A nanobody against a peptidase A1 domain-containing protein from Poales

The surface covered by the starting nanobody comprised an exposed strand, a neighbouring helical patch and a loop bearing proline, serine and methionine. It belonged to a peptidase A1 domain-containing protein from Poales, possibly represented here by a single domain.

Target sequence: MITEPDAPSFYFVGLVGLKVGGRNLSIPQTVFTKVGTIIDSGTVATYLPPTAYSALRDEFRRWMTRYRMRPPYAIFDTCYNFTGLNTTVIPIVTLEFSNGVAIDLPFYGIMYFIDPSMSQACLAFAATSEAGEFSIIGNVQQRSMEVVYDLERSMIGFSQDSC

Starting nanobody: QVQLVESGGGLVQAGGSLRLSCAASGSADIKFGTGWYRQAPGKQRELVAVIDFFLDIFYADSVEGRSTISSDNAKNTVYLQLSSLKPEDTAVYYCNAWDFDEMDSFTYLSYWGQGTQVTVSS

Folding the sequences together gives this model.
């Protein structure tokens, strides 16, 4: 029989930093450690504390100034229209974890396509509503990772190159 | 140079079927998706079907229920099976595939084939 049905398990991950195009973002460590980060395959995008999201978004947008932005789509405030382009260049986004692991996201872990022809896409990240909410690693980022569960500590590890 | 080559087009009677093939050669890799598009004379190119890296599939309303897209990664080939063909399906069919060129950033590359003619007679 289920022992605690009204207290779902959270699997915490030690997210401590972000890179865009190999550049470390200047984000105070307390931004990541105040409430922590959970993994949730039921959530599409990765949600970050507002300060961390703004740093990621601003640096990402700086790389993407050559492309036509389109209006926001759903939760995503940073979207682009690539229609008619044969070549698009985006920066690598890296997630850094407390165990020393750094994961370079693949293209489909950085961009979320919003149309079937895959010509319009958004940065696959959003801000939490408040700084006091858990950050969430969403399924778009998880698809390219091997996720290892440590049930004794309620912790999850990541392995790069799972896809 | 990357090349996509469509084949399987031709003349067919209404109600018939065709299987179109999109084969990739050179360094092209269809792992991030291949789409089929068509363009009838005097009209804009329109999406027909897409299969992505995760095997999620989209069909345009005009062909849903009458088409099947599939891939054979070992042959680096994507197929579009069309059935119950109608005269309005007459068009040049193009495949479009995407790949990455990895250097110090992601370069997202889109490739198009030359097209294959499908003609559906009444």
């Amino acid at each position: 029989m289920i022992t605690e049905p009204d207290a779902p398990s959270f699997y915490f991950v030690g997210l401590v930093g972000l890179k865009v195009g190999g550049r470390n973002l200047s984000i105070p460590q307390t931004v990541f450690t105040k409430v922590g980060t959970i993994i949730d395959s039921g959530t599409v995008a990765t949600y970050l504390p507002p300060t961390a999201y703004s740093a990621l978004r601003d640096e990402f947008r700086r790389w993407m100034t050559r492309y036509r932005m389109r209006p926001p789509y759903a939760i995503f405030d940073t979207c682009y229209n690539f229609t008619g382009l044969n070549t698009t260049v985006i920066p690598i986004v890296t997630l850094e974890f407390s165990n020393g692991v750094a994961i370079d996201l693949p293209f489909y872990g950085i961009m979320y396509f919003i149309d079937p022809s895959m010509s319009q896409a958004c940065l696959a990240f959003a801000a939490t509503s408040e700084a006091g909410e858990f950050s969430i690693i969403g399924n778009v980022q998880q698809r390219s990772m091997e996720v290892v569960y440590d049930l004794e500590r309620s912790m999850i590890g990541f392995s790069q190159d799972s896809c | 140079q990357v090349q996509l080559v469509e084949s399987g087009g031709g003349l067919v009677q209404a109600g018939g079927s065709l299987r179109l093939s999109c084969a990739a050669s050179g360094s092209a890799d269809i792992k991030f998706g291949t789409g089929w598009y068509r363009q009838a004379p005097g009209k804009q190119r329109e999406l027909v079907a897409v299969i992505d890296f995760f095997l999620d599939i989209f069909y345009a309303d005009s062909v849903e229920g009458r088409s099947t897209i599939s891939s054979d990664n070992a042959k680096n080939t994507v197929y579009l099976q069309l059935s119950s063909l109608k005269p309005e399906d007459t068009a040049v069919y193009y495949c479009n595939a995407w790949d990455f060129d990895e250097m110090d950033s992601f370069t997202y590359l889109s490739y198009w084939g030359q097209g294959t003619q499908v003609t559906v007679s009444s």

Residues are numbered sequentially along each chain, not by an antibody scheme. All structures and binding outcomes came from computation rather than measurement.

The binder's CDR3 loop ran alongside target Asn86 to Ile90, while its CDR2 and framework met target Tyr108, Arg143 and the Pro116 to Met118 loop. Each step mutated the template, the best design so far, and was compared with it.

1. The CDR3 mutation p.Asp104Glu had a neutral predicted effect, and the template stood. Both acids only grazed target Ile92. Lengthening the side chain while keeping its charge apparently mattered little at the edge of the interface.

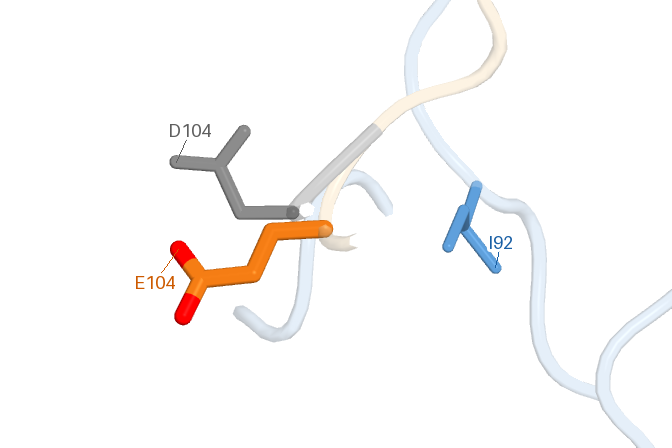
Binder p.Asp104Glu beside target Ile92, with the old side chain gray, the new one orange and target residues blue. The close-ups each come from a single predicted structure, whose polar contacts are dashed; a bond that most other predictions lack is treated as absent in the text.

2. Combining p.Phe54Glu in CDR2 with p.Tyr108Pro in CDR3 gave a design that underperformed greatly in silico and was dropped. Binder Phe54 had rested against target Tyr108 and Arg143. Binder Tyr108 had paired its backbone with target Thr88, leaned on Thr88 and Phe107, and hydrogen-bonded to the Met118 backbone. The variant could not be placed reliably. Both rings were gone, and proline lacks the amide hydrogen used in strand pairing, but the mutations' shares could not be separated.

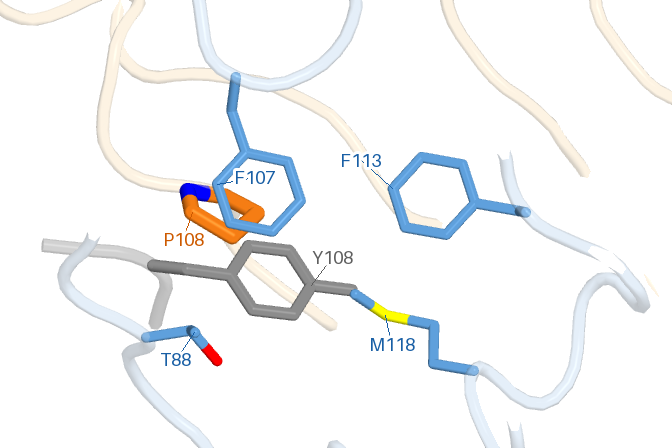
Binder p.Tyr108Pro with target Thr88, Phe107, Phe113 and Met118.

3. For p.Asp104Trp in CDR3, the predicted effect was negative, and the template was kept. The aspartate had scarcely reached target Ile92, yet the tryptophan variant had no dependable binding geometry. Since glutamate was tolerated, added bulk or lost charge may have been responsible.

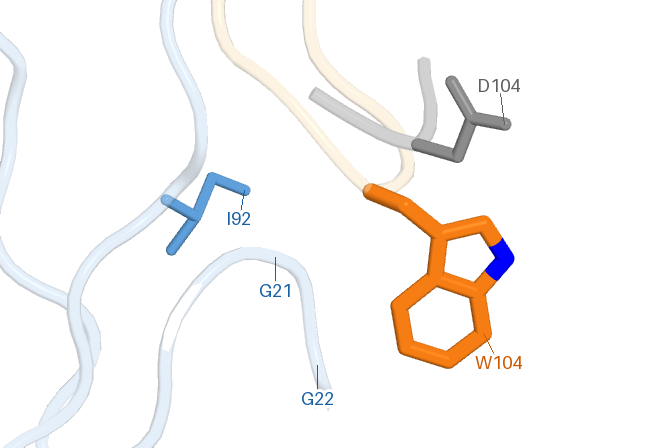
Binder p.Asp104Trp with target Gly21, Gly22 and Ile92.

4. With p.Ser105Val in CDR3, the design performed on a par with the template in silico and did not replace it. Serine had brushed target Trp63, Val89, Ile90 and Ile92. Valine settled against Trp63 and Val89, but binder Thr107 lost its hold on Val89, so one nonpolar contact may simply have offset another.

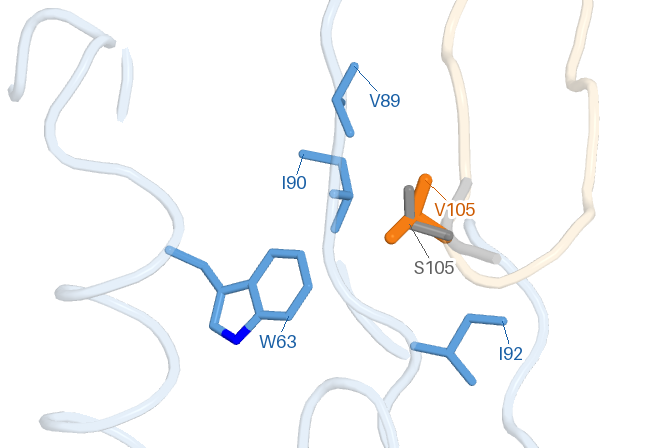
Binder p.Ser105Val with target Trp63, Val89, Ile90 and Ile92.

5. The CDR2 mutation p.Phe58Val underperformed in silico and was discarded. Phenylalanine had lain against target Pro116, whereas the valine variant's placement was uncertain. Aromatic faces associate well with proline rings, and a short, branched side chain probably could not supply that surface.

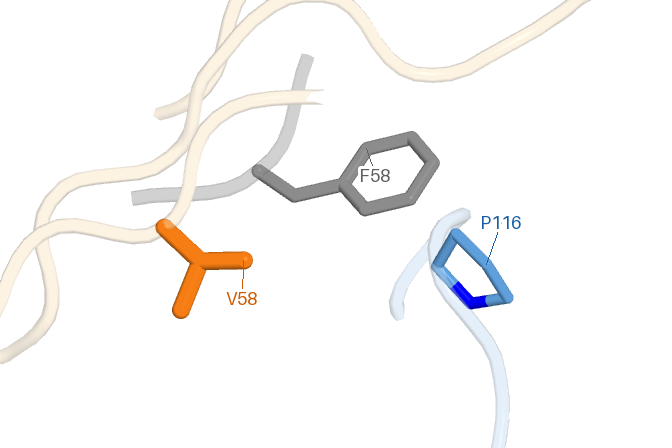
Binder p.Phe58Val beside target Pro116.

6. Together, p.Phe58Arg in CDR2 and p.Tyr108Asn in CDR3 had a strongly negative predicted effect, leaving the template unchanged. Polar side chains replaced the rings that had met target Pro116 and target Thr88, Phe107 and Met118, respectively. No trustworthy complex emerged, and either loss could have contributed.

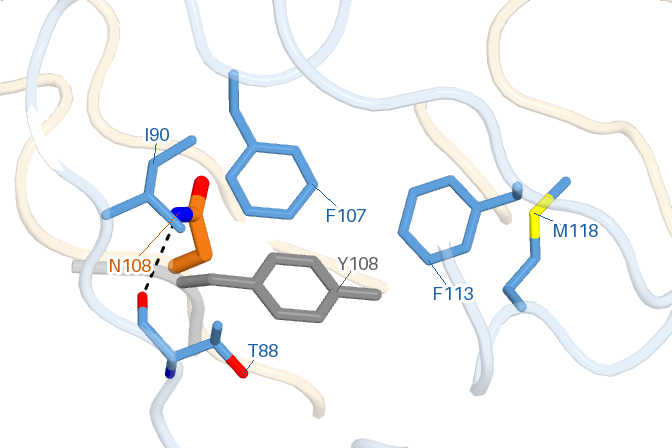
Binder p.Tyr108Asn with target Thr88, Ile90, Phe107, Phe113 and Met118.

7. A design carrying p.Gly33Arg in CDR1 and p.Ser110Arg in CDR3 underperformed in silico and was set aside. Binder Gly33 had just reached target Met118, while Ser110 had nestled against target Asn86 and paired with its backbone. The new arrangement was unresolved. Long, charged side chains might have crowded either site.

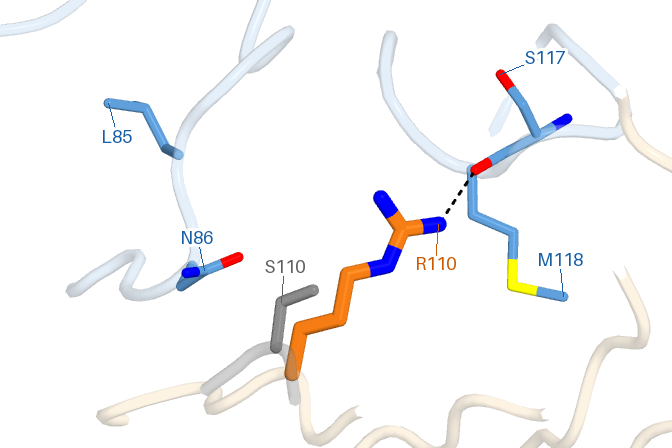
Binder p.Ser110Arg with target Leu85, Asn86, Ser117 and Met118.

8. Made alone, p.Tyr108Gly in CDR3 had a large negative predicted effect and was not retained. The model offered no reliable placement once the side chain linking target Thr88, Phe107 and Met118 was removed. Glycine can still form backbone hydrogen bonds, so the tyrosine itself appeared important, consistent with the earlier variants containing proline or asparagine.

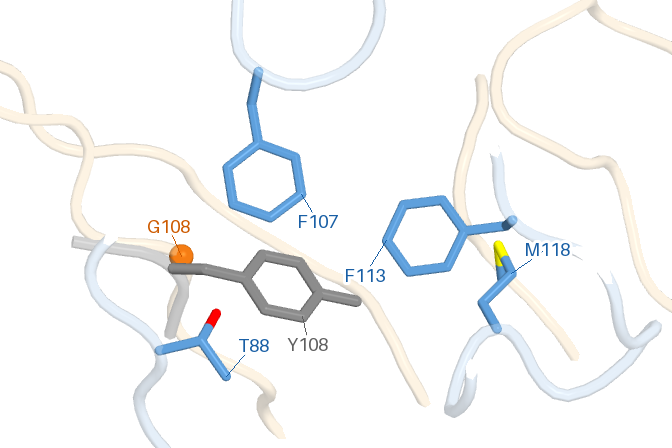
Binder p.Tyr108Gly with target Thr88, Phe107, Phe113 and Met118.

9. The CDR3 pair p.Phe106Gly and p.Leu109Glu outperformed the template in silico, and both were carried forward. Binder Phe106 had sat among target Ile90, Ile92, Leu105, Pro106, Phe107 and Ile110; glycine preserved only the backbone hydrogen bond to Ile90. Glu109 lay against target Thr87 as leucine had, and binder Phe100 newly reached target Phe113. Removing the ring may have let the loop settle differently, or glutamate may have suited the polar threonine better. Neither mutation was tested alone.

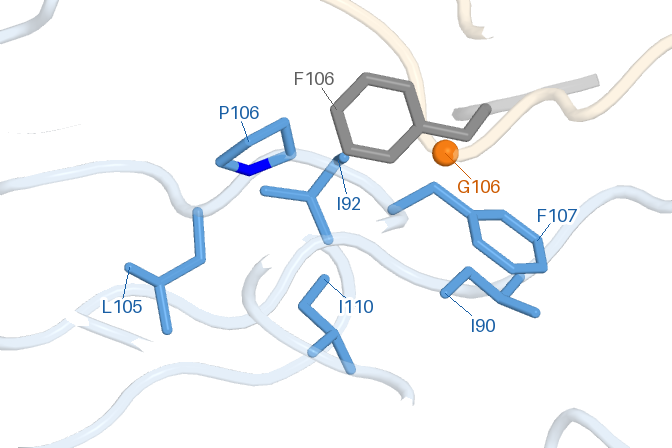
Binder p.Phe106Gly with target Ile90, Ile92, Leu105, Pro106, Phe107 and Ile110.

10. The predicted effect of p.Phe58Tyr in CDR2 was negative, so phenylalanine stayed. Both rings lay against target Pro116, and the contacts did not explain the difference. Taken with the valine result, this suggested a preference for an aromatic ring without a polar hydroxyl.

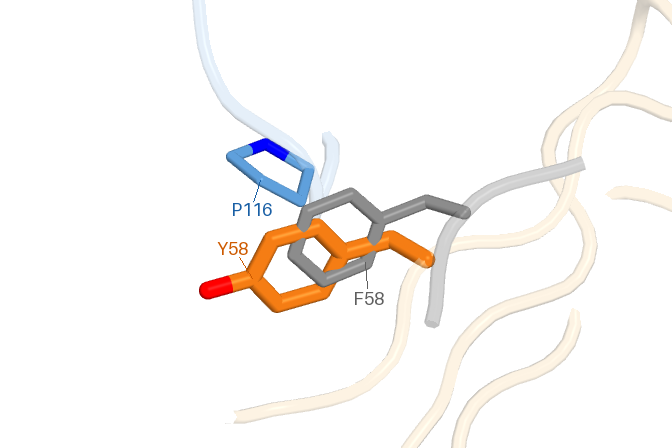
Binder p.Phe58Tyr beside target Pro116.

11. Pairing p.Phe54Ile with p.Phe58Val in CDR2 produced a design that underperformed by a wide margin in silico and was abandoned. The rings had covered target Arg143 and Pro116, respectively; their aliphatic replacements left the binding geometry in doubt. Valine had already been unfavorable on an earlier template, so the cost of isoleucine remained unknown.

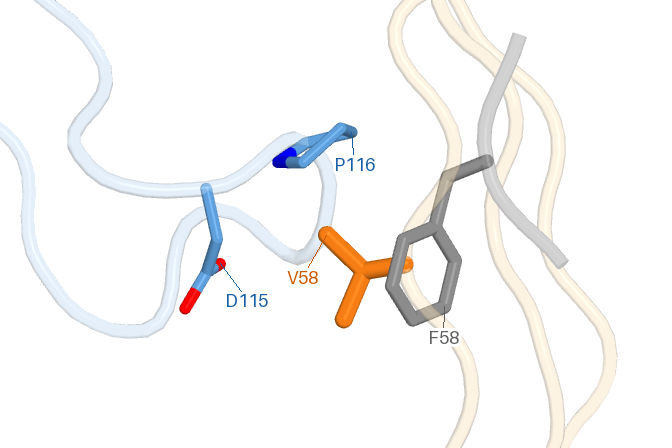
Binder p.Phe58Val with target Asp115 and Pro116.

12. The CDR3 mutation p.Trp98Lys had a strongly positive predicted effect and entered the template. Lysine maintained tryptophan's contact with target Met118. Elsewhere, binder framework Tyr37 gained a hydrogen bond to target Ser117, and binder Phe53 came to rest on target Phe113 and Met118. The slimmer, flexible side chain plausibly let its neighbours approach this loop more closely.

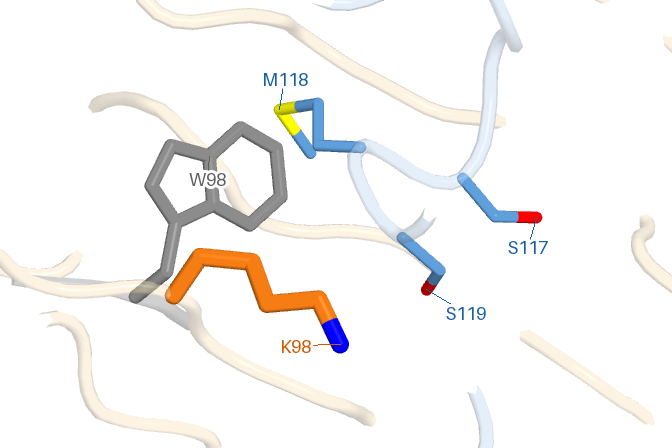
Binder p.Trp98Lys with target Ser117, Met118 and Ser119.

13. In silico, p.Ser110Gly in CDR3 underperformed severely, and serine was kept. Backbone pairing with target Asn86 survived, but the snug contact with that residue vanished. Binder Tyr37 lost its hydrogen bond to target Ser117, and binder Phe53 left target Met118 while gaining target Tyr108. Serine may therefore have helped position the wider interface.

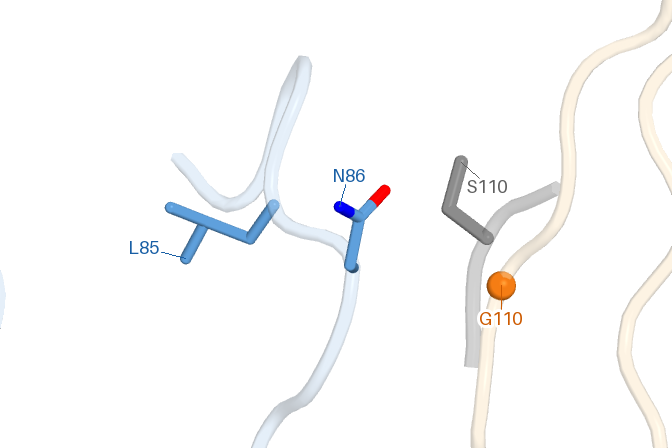
Binder p.Ser110Gly with target Leu85 and Asn86.

14. Introducing p.Ser105Tyr in CDR3 made no appreciable predicted difference, and the template remained. By now, binder Ser105 touched target Pro106 and formed a backbone hydrogen bond with target Phe107. Tyrosine retained both interactions and also reached target Ile92 and Asp104. As with valine, extra contact brought no evident advantage.

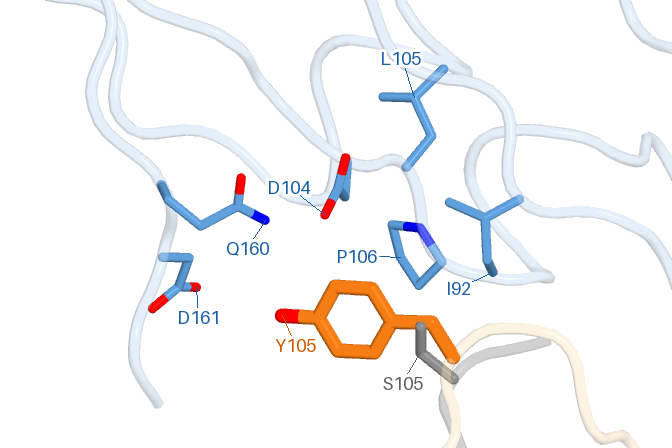
Binder p.Ser105Tyr with target Ile92, Asp104, Leu105, Pro106, Gln160 and Asp161.

15. For p.Ile51Pro in CDR2 combined with p.Ser110Ala in CDR3, the predicted effect was strongly negative, and neither was adopted. Proline lost isoleucine's faint contact with target Met118, and alanine kept only the backbone pairing with target Asn86. The binder shifted: its Val50, Phe54 and Glu102 found target Pro116, Phe113 and Tyr108, respectively, while its Tyr37 and Phe53 left target Ser117 and Met118. Backbone distortion by proline, loss of the serine hydroxyl, or both could have been responsible.

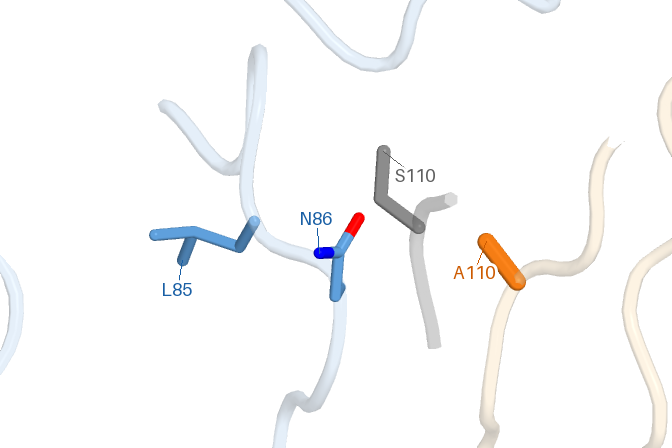
Binder p.Ser110Ala with target Leu85 and Asn86.

16. The CDR3 variant p.Thr107Ile roughly matched the template in silico and was not taken forward. Both residues only skimmed target Thr87, Thr88 and Val89. Exchanging one beta-branched side chain for another probably preserved the local backbone shape.

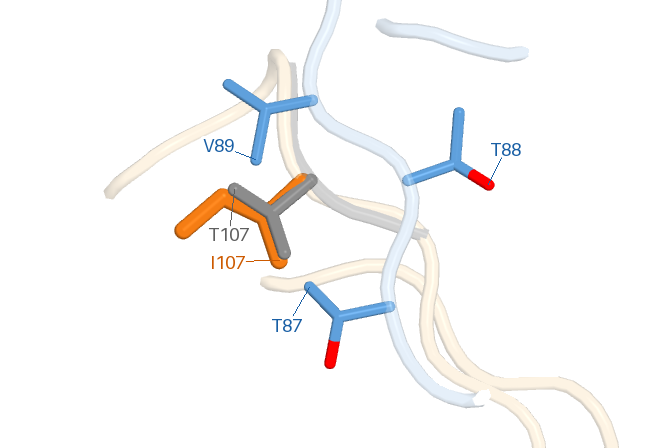
Binder p.Thr107Ile with target Thr87, Thr88 and Val89.

17. With p.Ser110Gln in CDR3, the design underperformed in silico, and the template held. Glutamine kept serine's interactions with target Asn86 and added a hydrogen bond to the target Leu85 backbone. Binder Val50 reached target Pro116 and binder Lys98 bonded to the target Ser117 backbone, but binder Tyr37 again lost its hydrogen bond to Ser117. That loss also accompanied the glycine and alanine variants, suggesting that serine's size and polarity best maintained the alignment.

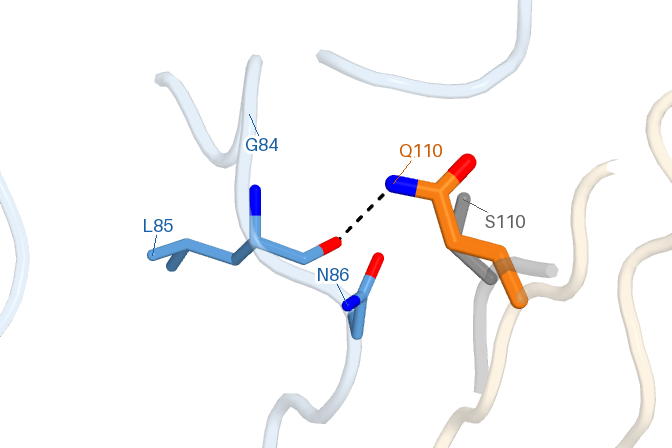
Binder p.Ser110Gln with target Gly84, Leu85 and Asn86.

The best design overall came from step 12 and carried p.Trp98Lys, p.Phe106Gly and p.Leu109Glu. It greatly outperformed the starting nanobody in silico, with a confidently modelled interface.

Final nanobody: QVQLVESGGGLVQAGGSLRLSCAASGSADIKFGTGWYRQAPGKQRELVAVIDFFLDIFYADSVEGRSTISSDNAKNTVYLQLSSLKPEDTAVYYCNAKDFDEMDSGTYESYWGQGTQVTVSS

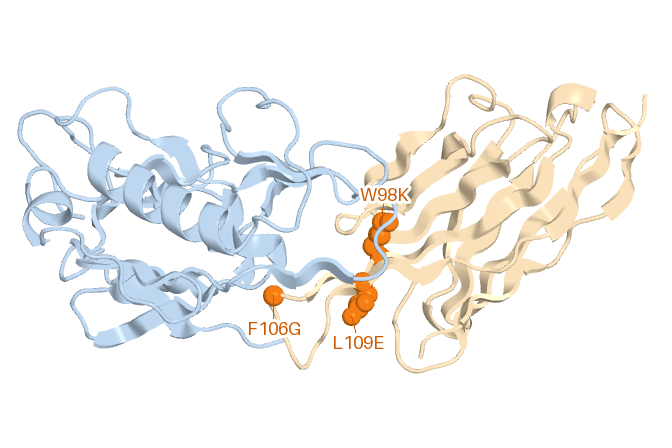
The whole final complex, with the target pale blue, the binder pale orange and side chains differing from the start as orange spheres.

The predictions favored a CDR3 that paired its backbone with the target strand, binder positions 106, 108 and 110 meeting target Ile90, Thr88 and Asn86. Position 108 called for tyrosine, which bridged target Thr88, Phe107, Phe113 and Met118, and position 110 for small, polar serine. Binder Gly106 and Glu109 were favored as a pair, the glutamate hydrogen-bonding to target Thr87 in the final model.

At the target's Pro116 to Met118 loop, the models preferred phenylalanine at binder position 58 and slender lysine over tryptophan at 98, with binder Tyr37 bonded to target Ser117. Binder Phe53, Phe54 and Phe100 supplied further aromatic cover for target Phe107, Tyr108, Phe113, Met118 and Arg143, although none was tested individually.

Binder positions 105 and 107 tolerated the replacements tried, and 104 accepted either acid. The predictions argued against tryptophan at 104, valine or tyrosine at 58, removing the ring at 108, and shrinking or enlarging Ser110, even when the replacement added contacts.